The starting design is an antibody Fv, made of a VH and a VL chain, directed at a DUF1659 domain-containing protein from a Bacillota bacterium.

Target: MPVTKVALDSRLQVRYQTGVNEQGDPVYSTRNLGSVRADSDDQSLWTVAAVIAGLQQLPVAEVRRVDYAVLTETP

Starting design: VH: EVQLQQSGPELVKPGASVKMSCKASGYTFTFFFSHWVKQKPGQGLEWIGYILVLFDATKYNEKFKGKATLTSDKSSSTAYMELSSLASEDSAVYYCARGWLLSTFDYWGQGTLVTVSA VL: NIMMTQSPSSLAVSAGEKVTMSCKSSQSLIDDDADDADLAWYQQKPGQSPKLLIYWASNRFSGVPDRFTGSGSGTDFTLTISSVQAEDLAVYYCHQSFFSWTFGGGTKLEIK

Modelled complex:
Amino acid sequence: MPVTKVALDSRLQVRYQTGVNEQGDPVYSTRNLGSVRADSDDQSLWTVAAVIAGLQQLPVAEVRRVDYAVLTETP
Amino acid sequence: EVQLQQSGPELVKPGASVKMSCKASGYTFTFFFSHWVKQKPGQGLEWIGYILVLFDATKYNEKFKGKATLTSDKSSSTAYMELSSLASEDSAVYYCARGWLLSTFDYWGQGTLVTVSA
Amino acid sequence: NIMMTQSPSSLAVSAGEKVTMSCKSSQSLIDDDADDADLAWYQQKPGQSPKLLIYWASNRFSGVPDRFTGSGSGTDFTLTISSVQAEDLAVYYCHQSFFSWTFGGGTKLEIK
Repeated sequence: MPVTKVALDSRLQVRYQTGVNEQGDPVYSTRNLGSVRADSDDQSLWTVAAVIAGLQQLPVAEVRRVDYAVLTETP
Repeated sequence: EVQLQQSGPELVKPGASVKMSCKASGYTFTFFFSHWVKQKPGQGLEWIGYILVLFDATKYNEKFKGKATLTSDKSSSTAYMELSSLASEDSAVYYCARGWLLSTFDYWGQGTLVTVSA
Repeated sequence: NIMMTQSPSSLAVSAGEKVTMSCKSSQSLIDDDADDADLAWYQQKPGQSPKLLIYWASNRFSGVPDRFTGSGSGTDFTLTISSVQAEDLAVYYCHQSFFSWTFGGGTKLEIK
């Protein structure tokens, strides 16, 4: 049976430092900025994340893109 | 103060089109998603789509593809939605909302009532 | 498509009582390593536009009284009003933004 890949929305996240622990190591948090189109280009997503993180004045450690898809049987 | 001011009510005939507006103030319009939401009288909320001016990006709920068209005007900080081929099921209040953090609608317009009547 | 189910569809309580309402999603609203679920709550008073109460399942939006508490994770979420005020007469909607945007059917709160 042929299989079709159906892209779902992608998710845009930022990881930023929230503090340090008792050993002095950085402590991080990962925030979901939200759902974006699967066909969004990486540069646009980076720019959106940077704007949003800048408005929150948080030190961004990384920007993440999480892609999702469903595999289905082709009718 | 963040405000979204929507255009006034519309009474239209079946088959016509209507274009409504949502004027933003109190924030940098181009950095935020502008979302649109439908609410039929006495019923729940239904997401239509968004526009993000910074990247000229739009996304539509599949149910509204071909029905709704989202545009914007940077110079007037105004988002627009056009509804085409109007039918009785399109009679509703239509809200615009600002998308903060992409995922939440932190400020809403007052709504535009569209009534489709033969 | 993520389906959102709210219960009850309506309820009536006396002022000062505690109210709890439920929102369930057809699939998880949180990634493995994310801190928060993509679940929000909105309040819509009669004749008004909706307004944001809770984002990321449990974070109160600016200006929201602390009697409103969001909780839950994964697929099961709860909005609690610890001591209902007359002004809380509204329909409450949950809203997922994990994949696209979907609202629940609403819970109507009436004050006896």

Numbering runs sequentially along each chain, and binder residues are marked VH or VL. VH lays hydrophobic side chains along the target's helical stretch from S44 to Q56. VL faces the target's strands, where CDR-L1 aspartates pair with R11, R31 and R64.

Nothing here is measured in a lab: every structure and outcome is a computer prediction. Each mutant is built on, and compared with, the incumbent, the best design so far.

## Mutant 1: VL D35L

Q: VL D35, in CDR-L1, hydrogen-bonds to target S29 and the backbone of T30. Does D35L weaken or strengthen predicted binding?

A: It weakens it, and no reliable pose emerges. Leucine's side chain cannot hydrogen-bond, so it probably suits this polar strand edge poorly.

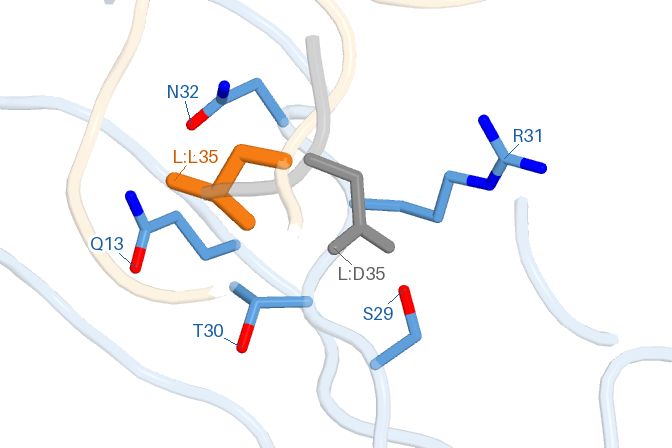
VL D35L near target S29, T30 and R31, with the old side chain gray, the new one orange and target residues blue. Only one of the repeated predictions is pictured each time, with dashes for its possible hydrogen bonds; only those that persist from model to model count as bonds in the text.

## Mutant 2: VH F55Y + VL S97P

Q: VH F55 rests on target S44, T47 and V48, while VL S97 grazes R11 and S35. Can F55Y + S97P out-bind the incumbent in the prediction?

A: No, it falls short, and its placement is uncertain. The added hydroxyl may fit badly against the helix, or proline may distort CDR-L3.

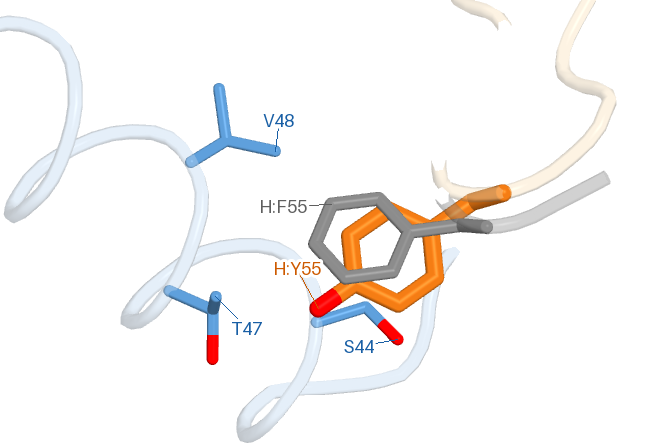
VH F55Y beside target S44, T47 and V48.

## Mutant 3: VH Y50W + VL D33N

Q: VH Y50 brushes target V36 and R37, and VL D33 forms a salt bridge with R64. Is Y50W + D33N a predicted improvement?

A: No, it's a step backward, with no dependable pose. Asparagine gives up the charge that pairs with R64, but tryptophan's bulk could also be responsible.

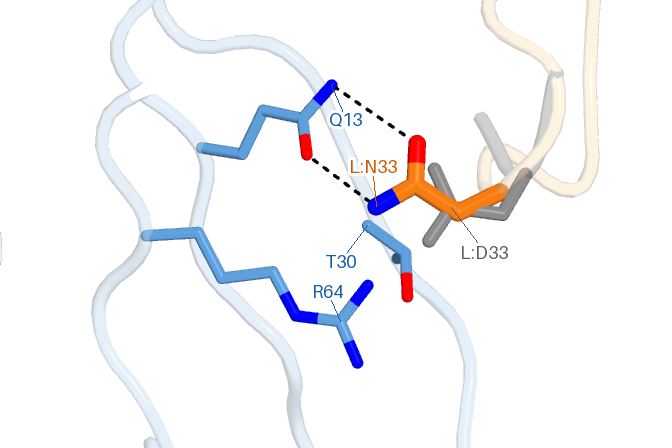
VL D33N with target Q13, T30 and R64.

## Mutant 4: VL D33A + F98Y

Q: VL D33 pairs with target R64, and VL F98 lies against R11, hydrogen-bonding to it through the backbone. Does D33A + F98Y sacrifice predicted binding strength?

A: Yes, strength is sacrificed, and the complex is not modelled with confidence. Removing this charge again accompanies a loss, which hints that it matters, though neither mutant isolates it.

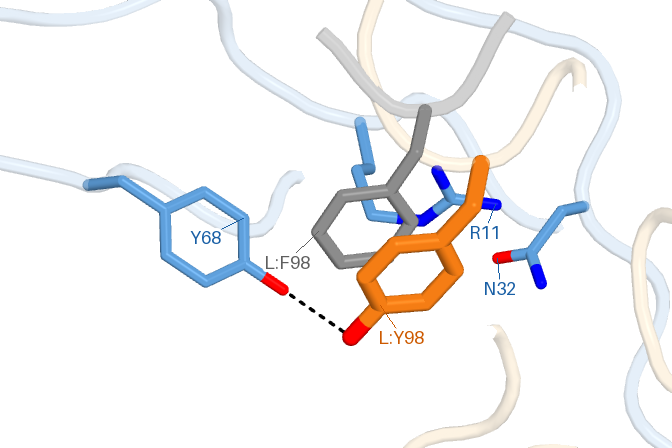
VL F98Y with target R11, N32 and Y68.

## Mutant 5: VH F32Y + L52F

Q: VH F32, in CDR-H1, only just reaches target L55, and VH L52, in CDR-H2, only just reaches V48. Does F32Y + L52F weaken or strengthen predicted binding?

A: It strengthens it, and this becomes the incumbent. VH Y32 now packs against L55 and VH F52 against V48, where VH F33 joins it. The larger side chains plausibly close gaps over the hydrophobic helix, though their separate contributions are unknown.

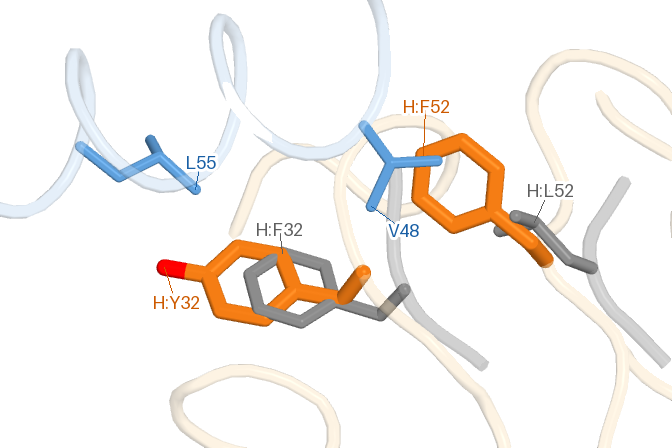
VH L52F and F32Y with target V48 and L55.

## Mutant 6: VL A34Y + W101T

Q: VL A34 skims target T30 and N32, and VL W101, in CDR-L3, covers S35. Can A34Y + W101T out-bind the incumbent in the prediction?

A: No, it falls far short and finds no convincing pose. Tyrosine may crowd the strand, threonine may leave a hollow where the large ring sat, or both.

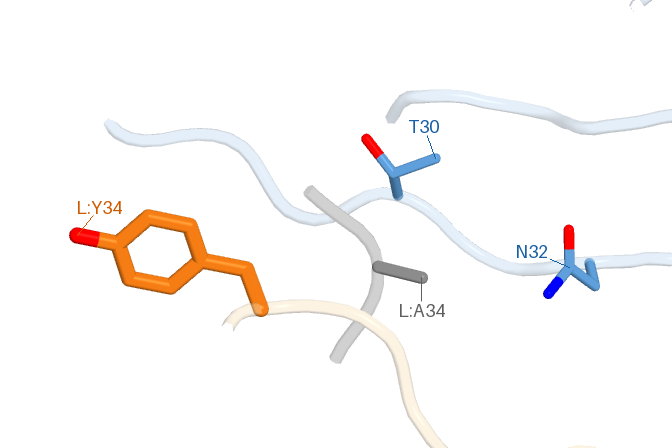
VL A34Y, laid onto the earlier design's pose, near target T30 and N32.

## Mutant 7: VH L102I

Q: VH L102, in CDR-H3, sits against target L33 and G34. Is L102I a predicted improvement?

A: Yes, an improvement, and it is carried forward. Isoleucine keeps those contacts, reaches I52 and makes a backbone-to-backbone hydrogen bond with L33, which VH L101 now also touches. Branching at the beta carbon favors an extended backbone, which may help the loop pair with the target strand.

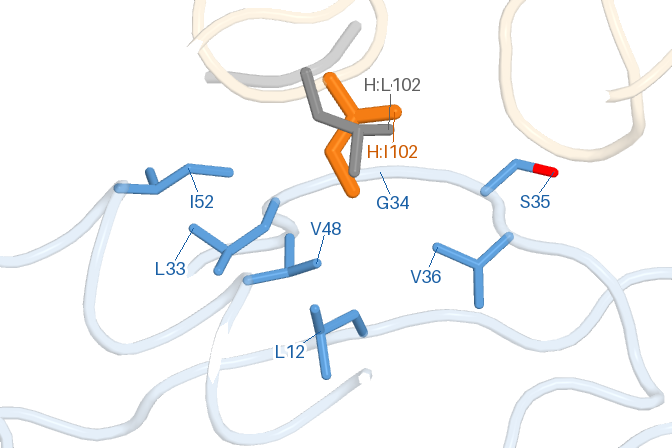
VH L102I among target residues including L33, G34 and I52.

## Mutant 8: VH F31W + F33Y

Q: VH F31 lies on target V51 and L55, and VH F33 on V48. Does F31W + F33Y sacrifice predicted binding strength?

A: Yes, heavily, and no trustworthy pose remains. These rings already meet the helix, so extra bulk or a buried hydroxyl may be hard to accommodate.

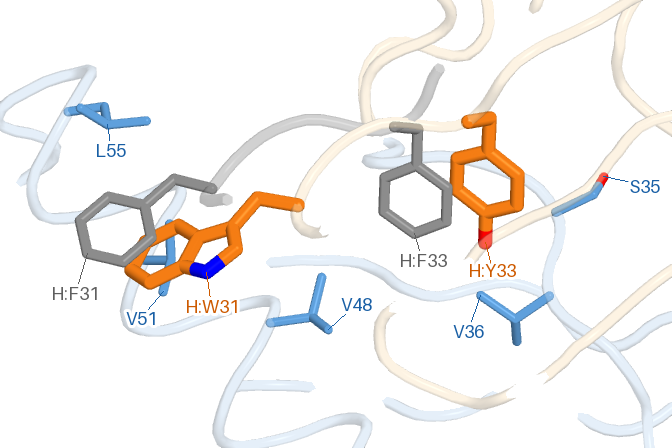
VH F31W and F33Y near target V48, V51 and L55.

## Mutant 9: VH V53P + L101N

Q: VH V53 has no lasting target contact, while VH L101 touches L33 and Q56. Does V53P + L101N weaken or strengthen predicted binding?

A: It strengthens it, giving a new incumbent. VH P53 stays off the target, and VH N101 keeps only L33. VH W100 gains I52, VH I102 trades I52 for V48, and VL D31 adds a hydrogen bond to N32. These shifts do not clearly explain the gain, though proline may stiffen CDR-H2.

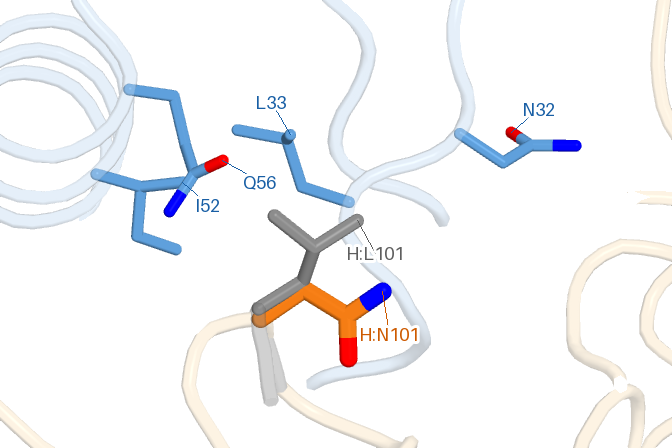
VH L101N with target N32, L33, I52 and Q56.

## Mutant 10: VH I102Y + VL D35T

Q: VH I102 nestles among target L12, L33, G34 and V48 and bonds to L33's backbone. VL D35 hydrogen-bonds to S29 and T30. Can I102Y + D35T out-bind the incumbent in the prediction?

A: No, it falls well short. VH Y102 leaves the hydrophobic site and merely grazes R31 and N32, while VL T35 keeps only a bond to S29. Tyrosine is probably too large, but both positions lose their backbone pairing, so either could contribute.

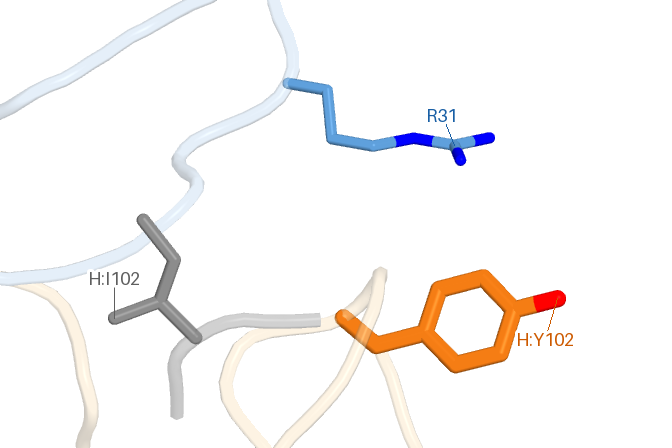
VH I102Y near target R31, with the old binder laid onto the new pose.

## Mutant 11: VL D31T + D38Q

Q: VL D31 and D38 both form salt bridges with target R11, and D31 also hydrogen-bonds to Q13, N32 and Y68. Is D31T + D38Q a predicted improvement?

A: No, it's a large step backward. VL T31 hardly reaches its former hydrogen-bond partners, VL Q38 leans on N32, and some VH packing loosens. Neither new residue offers R11 a negative charge, the likely cause.

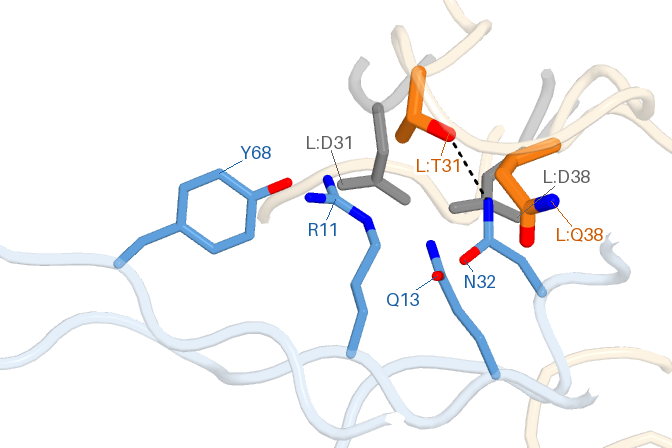
VL D31T and D38Q with target R11, Q13, N32 and Y68.

## Mutant 12: VH Y50W + VL F99V

Q: VH Y50 lightly touches target S35, V36 and R37, and VL F99 packs against L8, D9 and Y68. Does Y50W + F99V sacrifice predicted binding strength?

A: Yes, a great deal, and the pose is unresolved. Valine probably cannot span the surface the ring covers, though Y50W appears in a second losing pair and may share the blame.

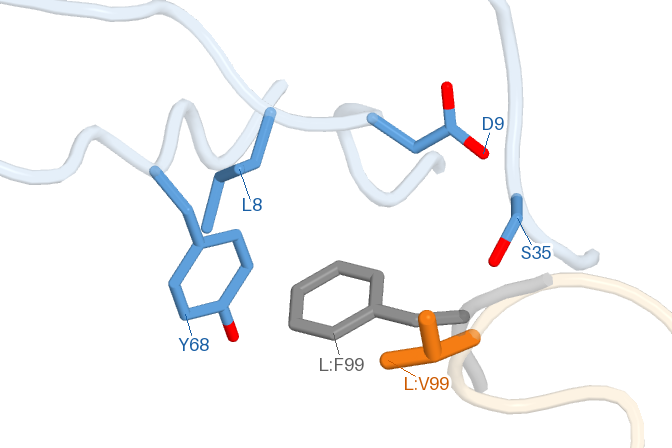
VL F99V with target L8, D9, S35 and Y68.

## Mutant 13: VH I102R

Q: VH I102 fills the site between target L12, L33, G34 and V48. Does I102R weaken or strengthen predicted binding?

A: It weakens it sharply, leaving no credible pose. A long, charged side chain likely suits this hydrophobic site poorly. Together with the leucine and tyrosine results, this suggests a need for something compact and nonpolar.

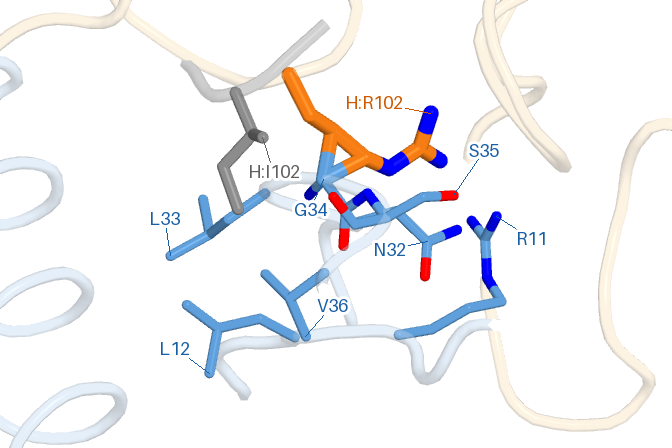
VH I102R among target residues including L12, L33 and G34.

## Mutant 14: VH Y50K

Q: VH Y50, in CDR-H2, makes only glancing contact with target S35, V36 and R37. Can Y50K out-bind the incumbent in the prediction?

A: No, it falls far short. Lysine hydrogen-bonds to the backbone of S35, and VH T58 gains a bond to R37. However, VH F55 loses V48, VH K59 loses V36 and VH W100 loses I52. Tyrosine may support the surrounding loops in a way that lysine, and perhaps tryptophan, cannot.

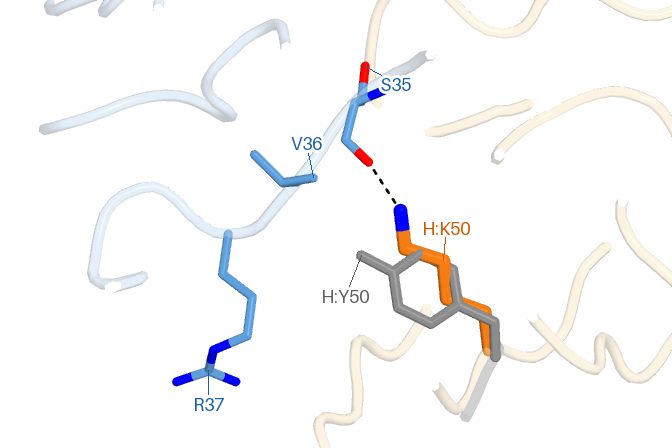
VH Y50K beside target S35, V36 and R37.

## Mutant 15: VL F99M

Q: VL F99, in CDR-L3, spans target L8, D9 and Y68. Is F99M a predicted improvement?

A: No, it's a step backward. Methionine keeps L8 and Y68 but loses D9, and a new backbone bond from VL D36 to N32 does not compensate. A flat, rigid ring probably covers this patch better than methionine or valine.

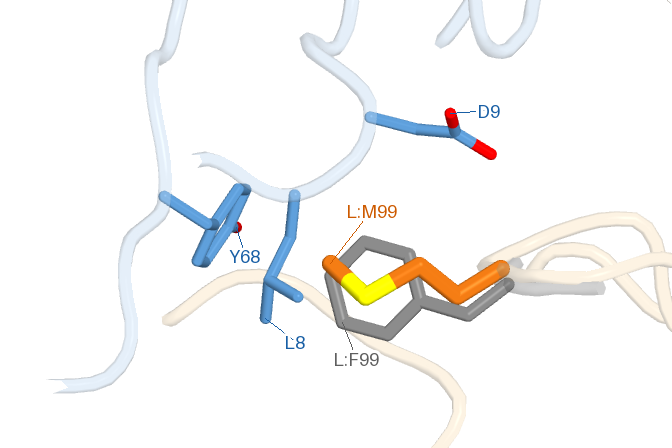
VL F99M with target L8, D9 and Y68.

## Mutant 16: VH F55L + G99A

Q: VH F55 contacts target S44, T47 and V48, while VH G99, in CDR-H3, has no persistent contact. Does F55L + G99A sacrifice predicted binding strength?

A: No, strength improves, and the mutant takes over as incumbent. VH L55 keeps S44 and T47, and VH A99 stays clear of the target. VH S103 gains a hydrogen bond to L33's backbone and VL D38 one to N32, though a few other contacts lapse. Alanine may steady CDR-H3, or leucine may fit the helix more comfortably.

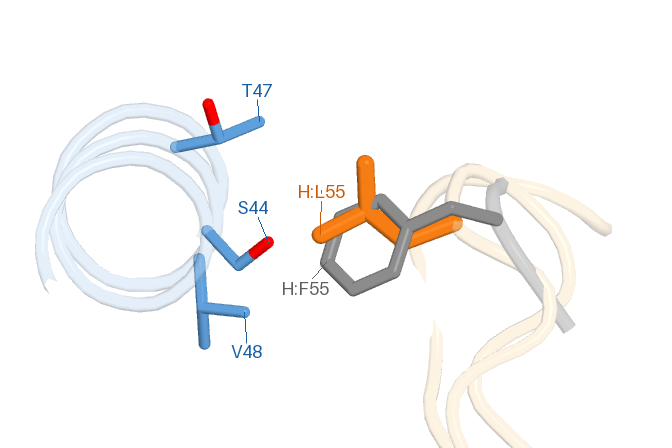
VH F55L beside target S44, T47 and V48.

## Mutant 17: VH F52Y + VL A34P

Q: VH F52 presses on target V48, and VL A34 just brushes T30. Does F52Y + A34P weaken or strengthen predicted binding?

A: Neither; it's about steady, so the incumbent stays. VH Y52 still meets V48, and VL P34 packs against Q13, T30 and N32, while VL D38 loses its hydrogen bond to N32. The substitutions may each be tolerated, or their effects may cancel.

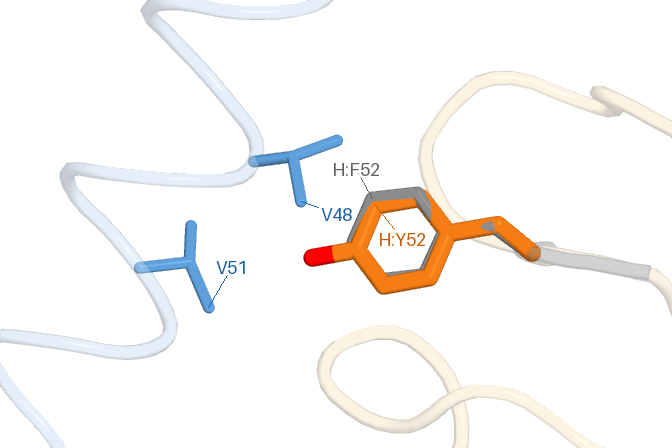
VH F52Y with target V48 and V51.

## What this target wants

The best design is mutant 16, which carries VH F32Y + L52F + V53P + F55L + G99A + L101N + L102I and an unchanged VL. It is predicted to bind far better than the start, with a confidently modelled interface.

Final design: VH: EVQLQQSGPELVKPGASVKMSCKASGYTFTFYFSHWVKQKPGQGLEWIGYIFPLLDATKYNEKFKGKATLTSDKSSSTAYMELSSLASEDSAVYYCARAWNISTFDYWGQGTLVTVSA VL: NIMMTQSPSSLAVSAGEKVTMSCKSSQSLIDDDADDADLAWYQQKPGQSPKLLIYWASNRFSGVPDRFTGSGSGTDFTLTISSVQAEDLAVYYCHQSFFSWTFGGGTKLEIK

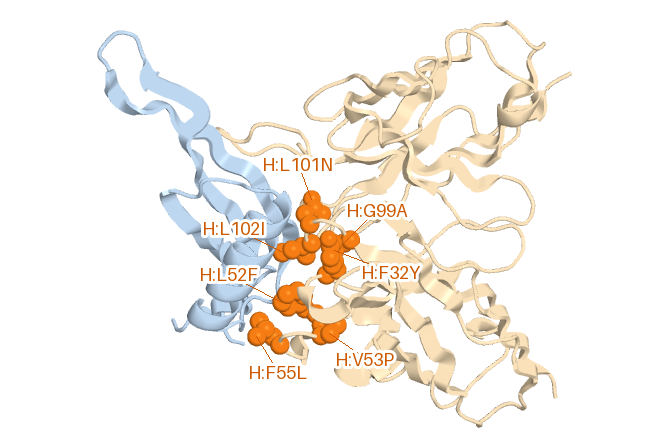
The whole final complex, with the target pale blue, the binder pale orange and side chains that differ from the start as orange spheres.

On the helix, the predictions favor aromatic rings at VH 31, 32, 33 and 52, covering target V48, V51 and L55, with leucine serving at VH 55 against S44 and T47. At VH 102 they favor isoleucine, compact enough to sit among target L12, L33, G34 and V48 while its backbone pairs with L33. VH P53 and A99 may help indirectly, but neither is tested alone.

On the strands, they favor keeping the aspartates: VL D31 and D38 for target R11, VL D33 for R15 and R64, and VL D35 for hydrogen bonds to Y16 and S29. VL F99 is best left as a ring against target Y68, and VH 50 as tyrosine despite its light contact.

The predictions argue against neutralizing those aspartates, putting bulk or charge at VH 102 and enlarging VH F31 and F33 together. A new hydrogen bond is also a poor trade when it costs the surrounding hydrophobic packing.